Mutating a minibinder against a HalOD1 output domain-containing protein

The target, from an unclassified Halomarina: MAVRTMEQIGGTDGTNAVAGQATVDWESADPIVDALVDALVEATDSDPAELDPLFEYVDPDALTALFAPQSGVQLPAVTAVRFAYGDYAVVVQQDGDVVVREQ

The starting binder, 86 residues long: SIEAEIRRMLAEYGLEIVVNFVVEVDGVRIYARADLSTGRRRRRTPPGADPAVARSEKGQRAAERELRRILEQIRPHIERLVRRAQ

Structure prediction before any mutation:
């Protein structure tokens, strides 16, 4: 069922396999960065030190602010964000799922 | 419009953002979804509610007003996000 959702961010439904995946641990010290690094390490099959600097592609604090239930105004209206990391598409979902696919 | 400005910003930086929200019209909940990158919208009522409420002019205006309010709130965060993606 979830695999059949044509309305998900990430383009075509299932034409590109998941290359890496992680779940955000909101109780960790750096939840978004940790999850992104984990998913990208899996996707690229590389050491974390060999990854291109994540901050060149996305500001994790800005990403967190989009999902955070802070201001009490629009929480939690944003349900998904997709951005490019080199040749990969990274999708972060409101529930904490991070999925990396080749694009 | 603020939506068009946001869409251009997202397209320039290769970002896609989806928003979901609820508005209430005449006691009926309308679940709305907006894909900010494509401009696509969807409005639905829950099972058992009158589906005509989501299609009504009043329902449409309520959803559009709430979407604009949401866009005004998240725009600074989007602007910050795209500054880092340069």
């Amino acid at each position: 069922m979830a695999v059949r959702t044509m309305e998900q961010i990430g383009g075509t439904d299932g034409t590109n396999a998941v290359a890496g995946q992680a779940t955000v641990d909101w109780e960790s010290a750096d939840p978004i960065v940790d999850a992104l690094v984990d998913a990208l390490v899996e996707a690229t099959d590389s050491d974390p030190a060999e990854l291109d600097p994540l901050f060149e592609y996305v500001d994790p604090d800005a990403l967190t602010a989009l999902f955070a239930p802070q201001s009490g105004v629009q929480l939690p209206a944003v349900t998904a964000v997709r951005f490019a990391y080199g040749d990969y598409a990274v999708v972060v979902q409101q529930d904490g799922d991070v999925v990396v696919r080749e694009q | 419009s603020i939506e068009a400005e946001i869409r251009r910003m997202l397209a320039e930086y290769g970002l896609e953002i989806v928003v979901n929200f609820v508005v209430e019209v005449d006691g009926v909940r309308i679940y709305a979804r907006a894909d900010l990158s494509t401009g696509r919208r969807r409005r639905r009522t829950p099972p058992g509610a009158d589906p005509a409420v989501a299609r009504s002019e009043k329902g449409q205006r309520a959803a559009e007003r709430e979407l604009r309010r949401i866009l005004e709130q998240i725009r600074p965060h989007i602007e910050r996000l795209v500054r880092r993606a340069q």

The site combines a target strand, Thr79 to Ala84, with a helical stretch around Ala62 and Leu66 and nearby loops. The binder's first strand pairs with the target strand, while its third helix lies against the helical stretch and target Asp59. All structures and effects here come from a computer model's assessment of the interface, not from measurement.

Each round mutates the best binder so far, called the reference. Residues belong to the binder unless labelled as the target's.

Round 1. Ala32, in the second strand, has no steady target contact, while Arg84, in the third helix, forms a salt bridge with target Asp59. What do Ala32→Asn and Arg84→Ala do together? Prediction: The variant is more likely to bind, by the model, and becomes the reference. Asn32 makes no steady contact, Ala84 rests against target Val58 and Asp59, and Val18 gains contact with target Ala80. The salt bridge appears dispensable, though neither mutation can be credited alone.

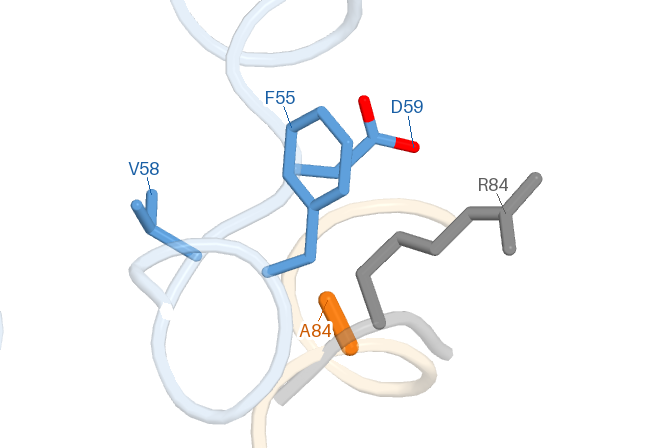
Arg84→Ala beside target Phe55, Val58 and Asp59, with the old side chain gray, the new one orange and target residues blue. In every panel, a dashed line is a polar contact in that particular model; some don't hold up in repeat predictions, and the text doesn't count them.

Round 2. Leu15, in the loop before the first strand, leans on target Phe83. How does Leu15→Gly fare? Prediction: By the model, binding is far less likely, and the reference stays. Gly15 only grazes target Arg82. Glu16 and Val18 lose contact with target Ile9, and Val19 with target Val78. Exchanging a bulky nonpolar residue for flexible glycine probably unsettles the adjoining strand.

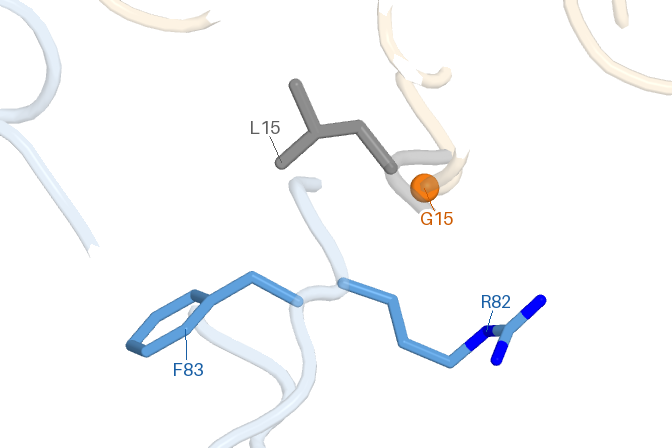
Leu15→Gly with target Arg82 and Phe83.

Round 3. Asp35, in the second strand, has no lasting contact with the target. What follows from Asp35→Asn? Prediction: The model finds this design more likely to bind, and it becomes the reference. Asn35 has no lasting contact either, so contacts do not explain the gain. Removing a negative charge may suit a target rich in acidic residues.

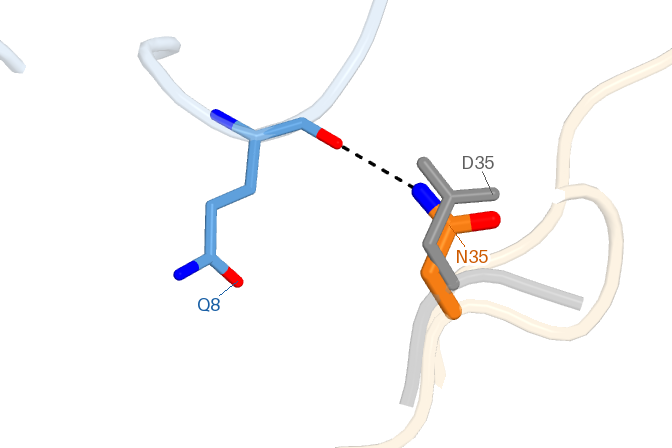
Asp35→Asn with target Gln8.

Round 4. Arg42, in the third strand, has no steady target contact in the reference. Arg80, in the third helix, forms a salt bridge with target Asp59 and touches target Ala62. What is the effect of Arg42→Thr with Arg80→Lys? Prediction: Binding is about as likely as before, by the model, so neither is kept. Thr42 remains out of contact, and Lys80 retains target Ala62 without the bridge, suggesting that this charge pair adds little.

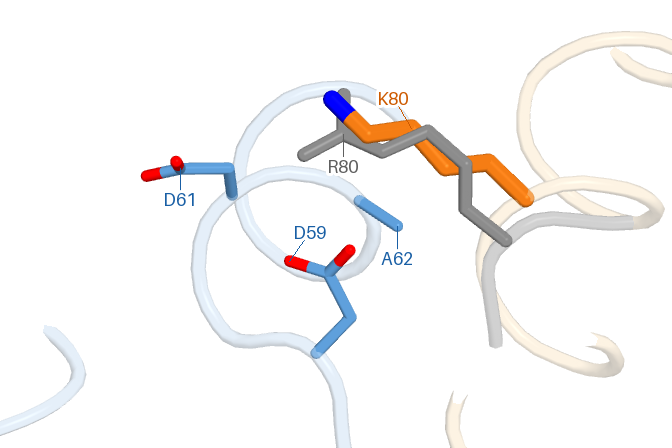
Arg80→Lys with target Asp59, Asp61 and Ala62.

Round 5. Arg80 still meets target Asp59 and Ala62. What happens with Arg80→Pro? Prediction: The model rates the variant less likely to bind, and it is dropped. Pro80 hardly reaches either partner. Leu81 gains a backbone hydrogen bond with target Asp59, but Ile74, His77 and Ala84 lose target Gln70, Ala65 and Val58, respectively. Proline lacks the amide hydrogen a helix needs, so it probably distorts this one.

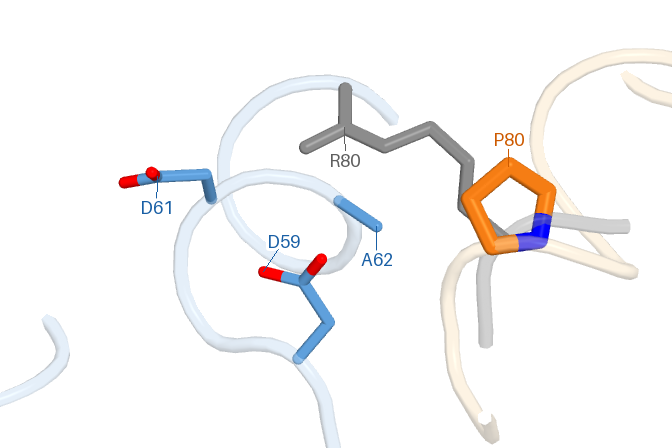
Arg80→Pro with target Asp59, Asp61 and Ala62.

Round 6. Leu15 contacts target Phe83, and Val19, in the first strand, lies against target Ala77 and Val78. How do Leu15→Asp and Val19→Tyr fare? Prediction: This design is far less likely to bind, by the model, and is discarded. It cannot be placed reliably on the target, so its contacts are unknown. A charge at nonpolar position 15, crowding by tyrosine, or both could be responsible.

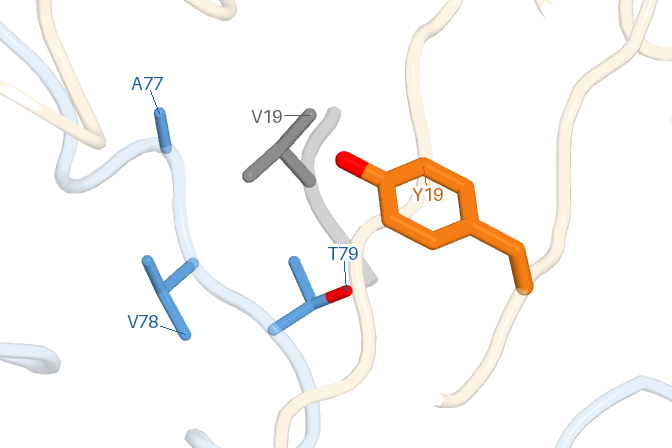
Val19→Tyr, overlaid on the reference pose, with target Ala77, Val78 and Thr79.

Round 7. In the third helix, Ile70 touches target Ala77, and Leu81 nestles among target Ala62, Leu63 and Leu66. What comes of Ile70→Val with Leu81→Ile? Prediction: Binding becomes less likely, by the model, and the reference stands. The shorter Val70 has no steady contact, and Ile81 misses target Leu63. Asn20 loses a hydrogen bond to target Thr79, and Gln73 lets go of target Ser71. Both mutations stay nonpolar, so side-chain length and branching may matter here.

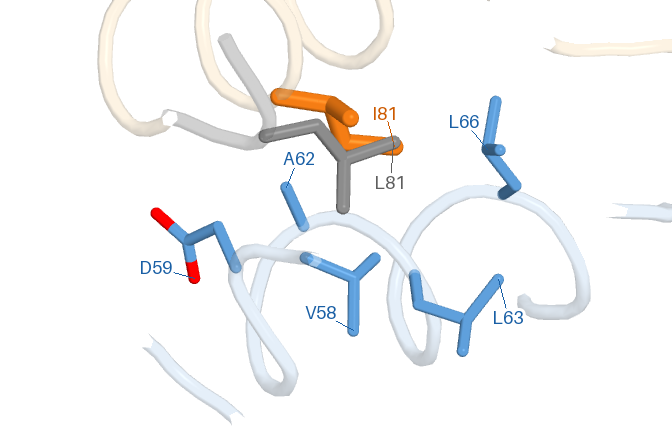
Leu81→Ile with target Val58, Asp59, Ala62, Leu63 and Leu66.

Round 8. Glu16, in the first strand, touches target Ile9, hydrogen-bonds to the backbone of target Gly10, and meets target Arg82 through both backbone pairing and a salt bridge. Leu81 contacts target Ala62, Leu63 and Leu66. What do Glu16→Tyr and Leu81→Met do? Prediction: The model judges the variant less likely to bind, so it is set aside. Tyr16 keeps the backbone pairing and touches the same residues, but lacks the bridge and the bond to target Gly10. Met81 keeps leucine's partners. Tyrosine's bulk or methionine's flexibility might be the cost.

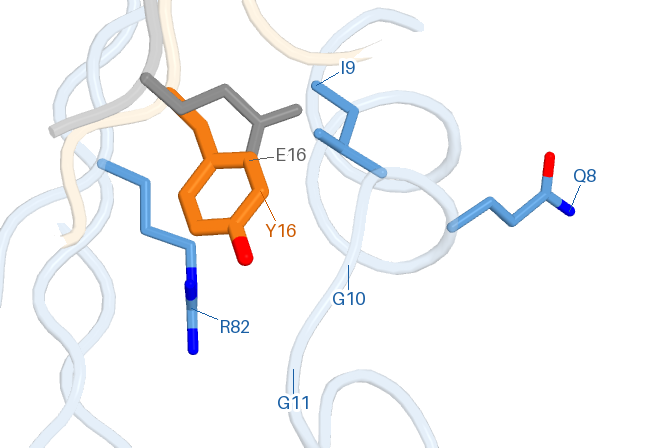
Glu16→Tyr with target Gln8, Ile9, Gly10, Gly11 and Arg82.

Round 9. Leu15 rests on target Phe83, and Ile70 on target Ala77. What results from Leu15→Gln with Ile70→Leu? Prediction: By the model, this pair is less likely to bind, and neither mutation is retained. Both new residues keep those partners, and Arg80 gains a salt bridge with target Asp61. However, Gln73 loses contact with target Ser71, and Leu81 with target Leu66. Polar glutamine may suit position 15 poorly, or leucine may shift the helix.

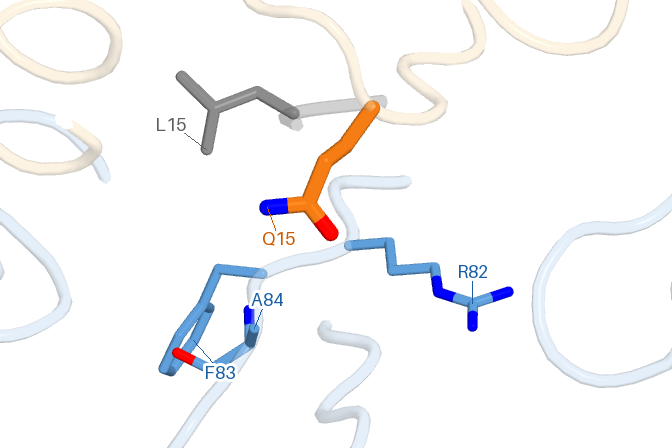
Leu15→Gln with target Arg82, Phe83 and Ala84.

Round 10. Arg69, in the third helix, makes no steady contact with the target. How does Arg69→His compare? Prediction: The modelled likelihood of binding is essentially unchanged, and arginine stays. His69 just brushes target Gly72 and Val73, probably too lightly to matter.

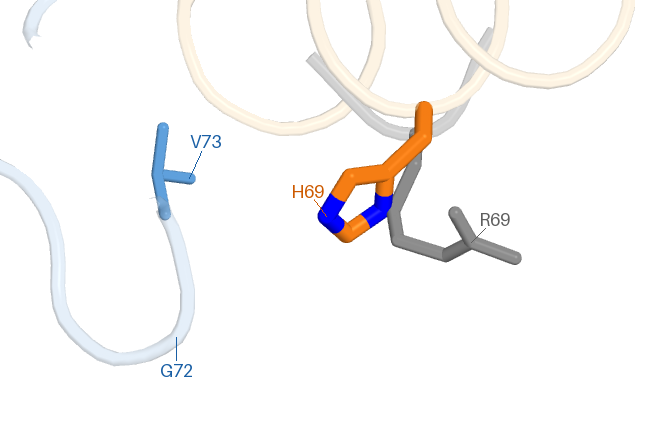
Arg69→His with target Gly72 and Val73.

Round 11. Leu15 touches target Phe83, while Glu66, in the third helix, skims target Val73. What is the effect of Leu15→Ile with Glu66→Met? Prediction: The resulting binder is more likely to bind, by the model, and takes over as the reference. Ile15 gives up target Phe83 and lightly touches target Val81 and Arg82, while Met66 grazes target Gly72 and Val73. Ile17 now reaches target Leu66, and Ile70 target Val73. This extra nonpolar packing may explain the gain, but the mutations' shares cannot be separated.

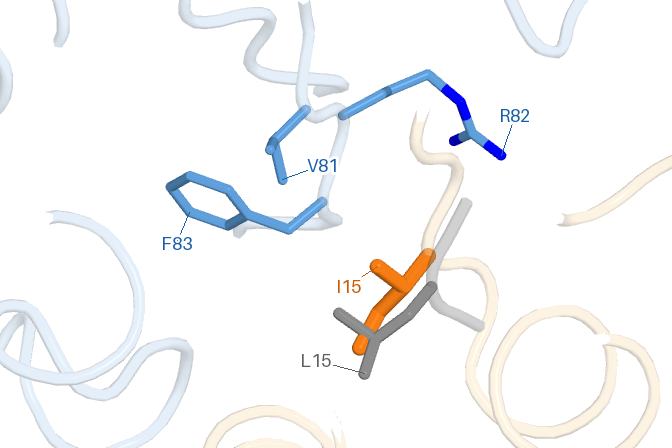
Leu15→Ile with target Val81, Arg82 and Phe83.

Round 12. In the third helix, Gln73 lies against target Gln70 and Ser71, hydrogen-bonding to the serine's backbone. Ile74 contacts target Leu66, Gln70 and Val78. How do Gln73→Leu and Ile74→Met fare? Prediction: They leave the design less likely to bind, by the model, and are dropped. Leu73 cannot form the bond and scarcely meets either partner, while Met74 loses target Gln70. Ile17 also loses target Leu66, and hydrogen bonds from Asn20 to target Thr79 and Arg69 to target Gly72 disappear. The helix probably sits less snugly against the target loop.

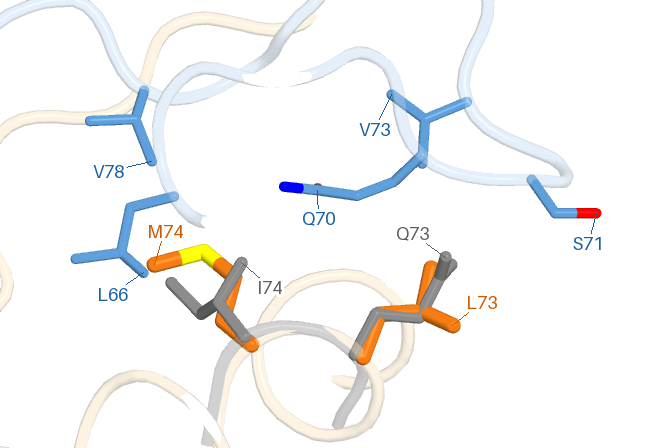
Gln73→Leu and Ile74→Met with target Leu66, Gln70, Ser71, Val73 and Val78.

Round 13. Val19 lies against target Ala77 and Val78. What follows from Val19→Ile? Prediction: The model finds binding about equally likely, and valine stays. Ile19 has the same partners. Both residues are nonpolar and branched close to the backbone, which suits a strand, and the added carbon seems to be tolerated.

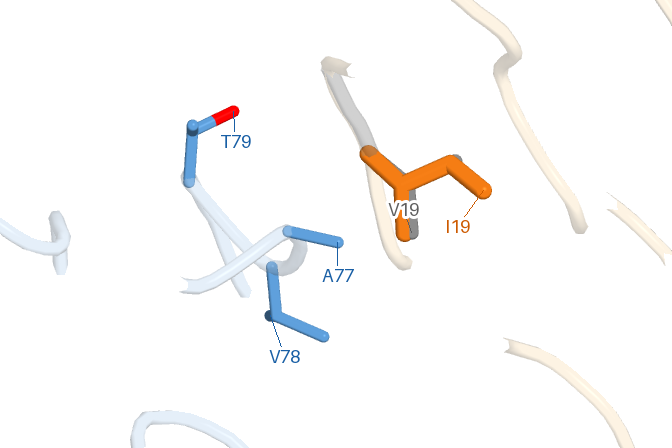
Val19→Ile with target Ala77, Val78 and Thr79.

Round 14. Arg33, in the second strand, touches target Glu7, and Ile70 now contacts target Val73 and Ala77. What happens with Arg33→Tyr and Ile70→Ala? Prediction: The variant is less likely to bind, by the model, and the reference holds. Tyr33 still touches target Glu7, with which Arg42 gains a salt bridge. Ala70 contacts target Pro76 in place of isoleucine's partners. Lost nonpolar bulk at position 70 is a plausible cause, though it is not tested alone.

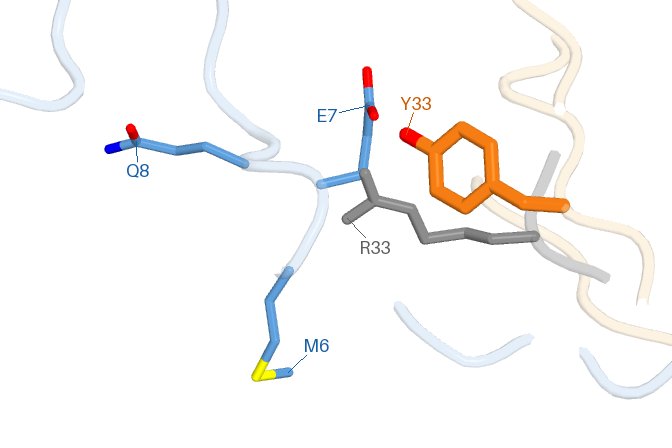
Arg33→Tyr with target Met6, Glu7 and Gln8.

Round 15. In this reference, Arg69 touches target Gly72 and hydrogen-bonds to its backbone. Arg80 has its salt bridge with target Asp59 and its contact with target Ala62. What do Arg69→His and Arg80→Ala do? Prediction: By the model, the chance of binding stays about level, and neither is adopted. His69 bonds to the backbone of target Ser71 instead, and Ala80 makes only glancing contacts. Ile17 loses target Leu66 and Ile70 loses target Val73, so those contacts may not fully explain round 11. Tolerance of alanine supports helix distortion as the cause in round 5.

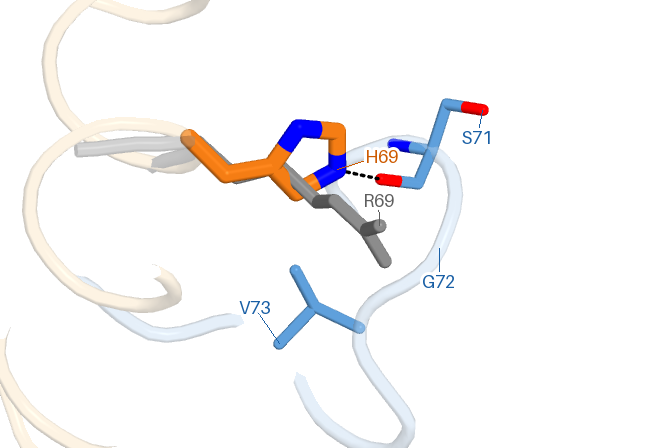
Arg69→His with target Ser71, Gly72 and Val73.

Round 16. Arg33 touches target Glu7, while Ala63, in the third helix, has no steady target contact. What comes of Arg33→Glu with Ala63→Ile? Prediction: The model sees no real change in the likelihood of binding, and the reference remains. Ile63 stays out of contact, and Glu33 puts a negative charge near that of target Glu7. Water may screen the repulsion.

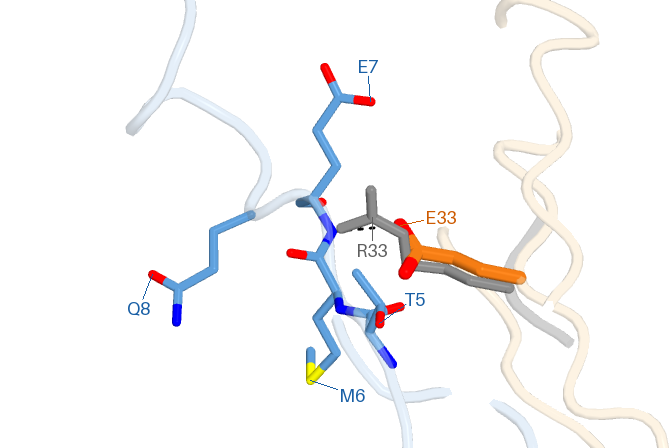
Arg33→Glu with target Thr5, Met6, Glu7 and Gln8.

Round 17. Glu16 now touches target Ile9 and pairs with the backbone of target Arg82. Asn20, in the same strand, pairs with the backbone of target Ala77 and both touches and hydrogen-bonds to target Thr79. How do Glu16→Asp and Asn20→Asp compare? Prediction: The variant is about as likely to bind, by the model, and is not kept. Asp20 preserves asparagine's contacts. Asp16 adds a salt bridge with target Arg82 and a bond to the backbone of target Gly10, and Val18 gains target Ala80. The new polar contacts may only repay the cost of shedding water.

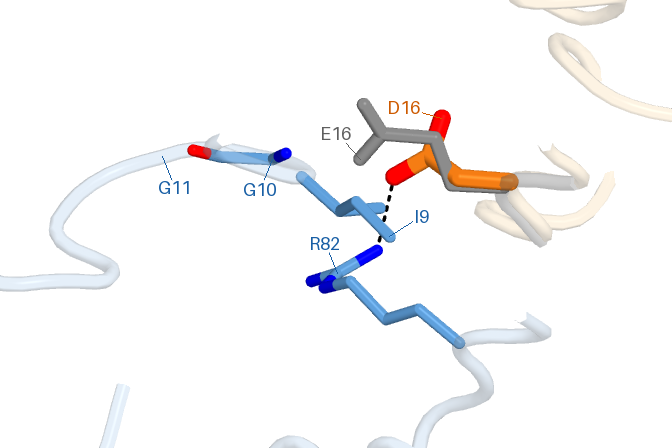
Glu16→Asp with target Ile9, Gly10, Gly11 and Arg82.

Round 18. Glu16 again starts with its target Ile9 contact and backbone pairing to target Arg82. What is the effect of Glu16→Arg? Prediction: Modelled binding is neither clearly more nor less likely, so glutamate stays. Arg16 loses target Ile9 and lies against the like-charged target Arg82, yet the pairing survives. The backbone seems to matter more here than the charge.

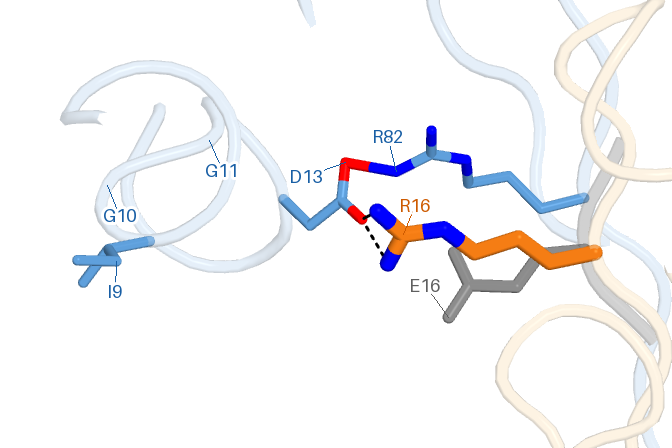
Glu16→Arg with target Ile9, Gly10, Gly11, Asp13 and Arg82.

The best design is the reference from round 11, carrying Leu15→Ile, Ala32→Asn, Asp35→Asn, Glu66→Met and Arg84→Ala. By the model, it is far more likely to bind than the starting design, and its interface is predicted with confidence.

Its sequence: SIEAEIRRMLAEYGIEIVVNFVVEVDGVRIYNRANLSTGRRRRRTPPGADPAVARSEKGQRAAERMLRRILEQIRPHIERLVRAAQ

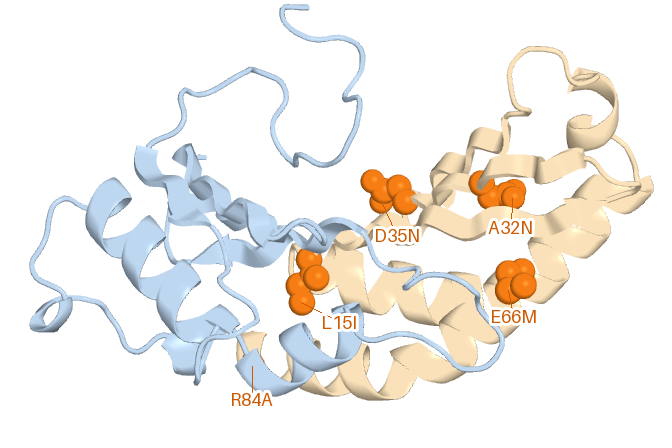
The final complex, with the target pale blue, the binder pale orange and side chains that differ from the start as orange spheres.

For this target, the predictions favor a paired strand with nonpolar packing beside it. Binder positions 16, 18 and 20 bond to the backbone of target Arg82, Ala80, Thr79 and Ala77. Ile17 and valine or isoleucine at 19 cover the neighboring nonpolar surface around target Val78. Position 15 does best with leucine or isoleucine, and need not touch target Phe83.

Along the third helix, the predictions favor keeping Ile70, Ile74 and Leu81 as nonpolar partners, Gln73 for its hydrogen bond to target Ser71, and His77 against target Ala65 and Leu66. This advice is tentative, since His77 is never varied and the others change only in pairs. Asparagine is preferred to aspartate at 35, while Asn32, Met66 and Ala84 are supported only alongside other mutations.

Charge at 16, 33, 69 and 80 appears to matter little, and extra salt bridges bring no evident reward. The clearest things to avoid are glycine at 15 and proline at 80. Paired mutations also cast doubt on polar residues at 15, tyrosine at 19 and smaller side chains at 70.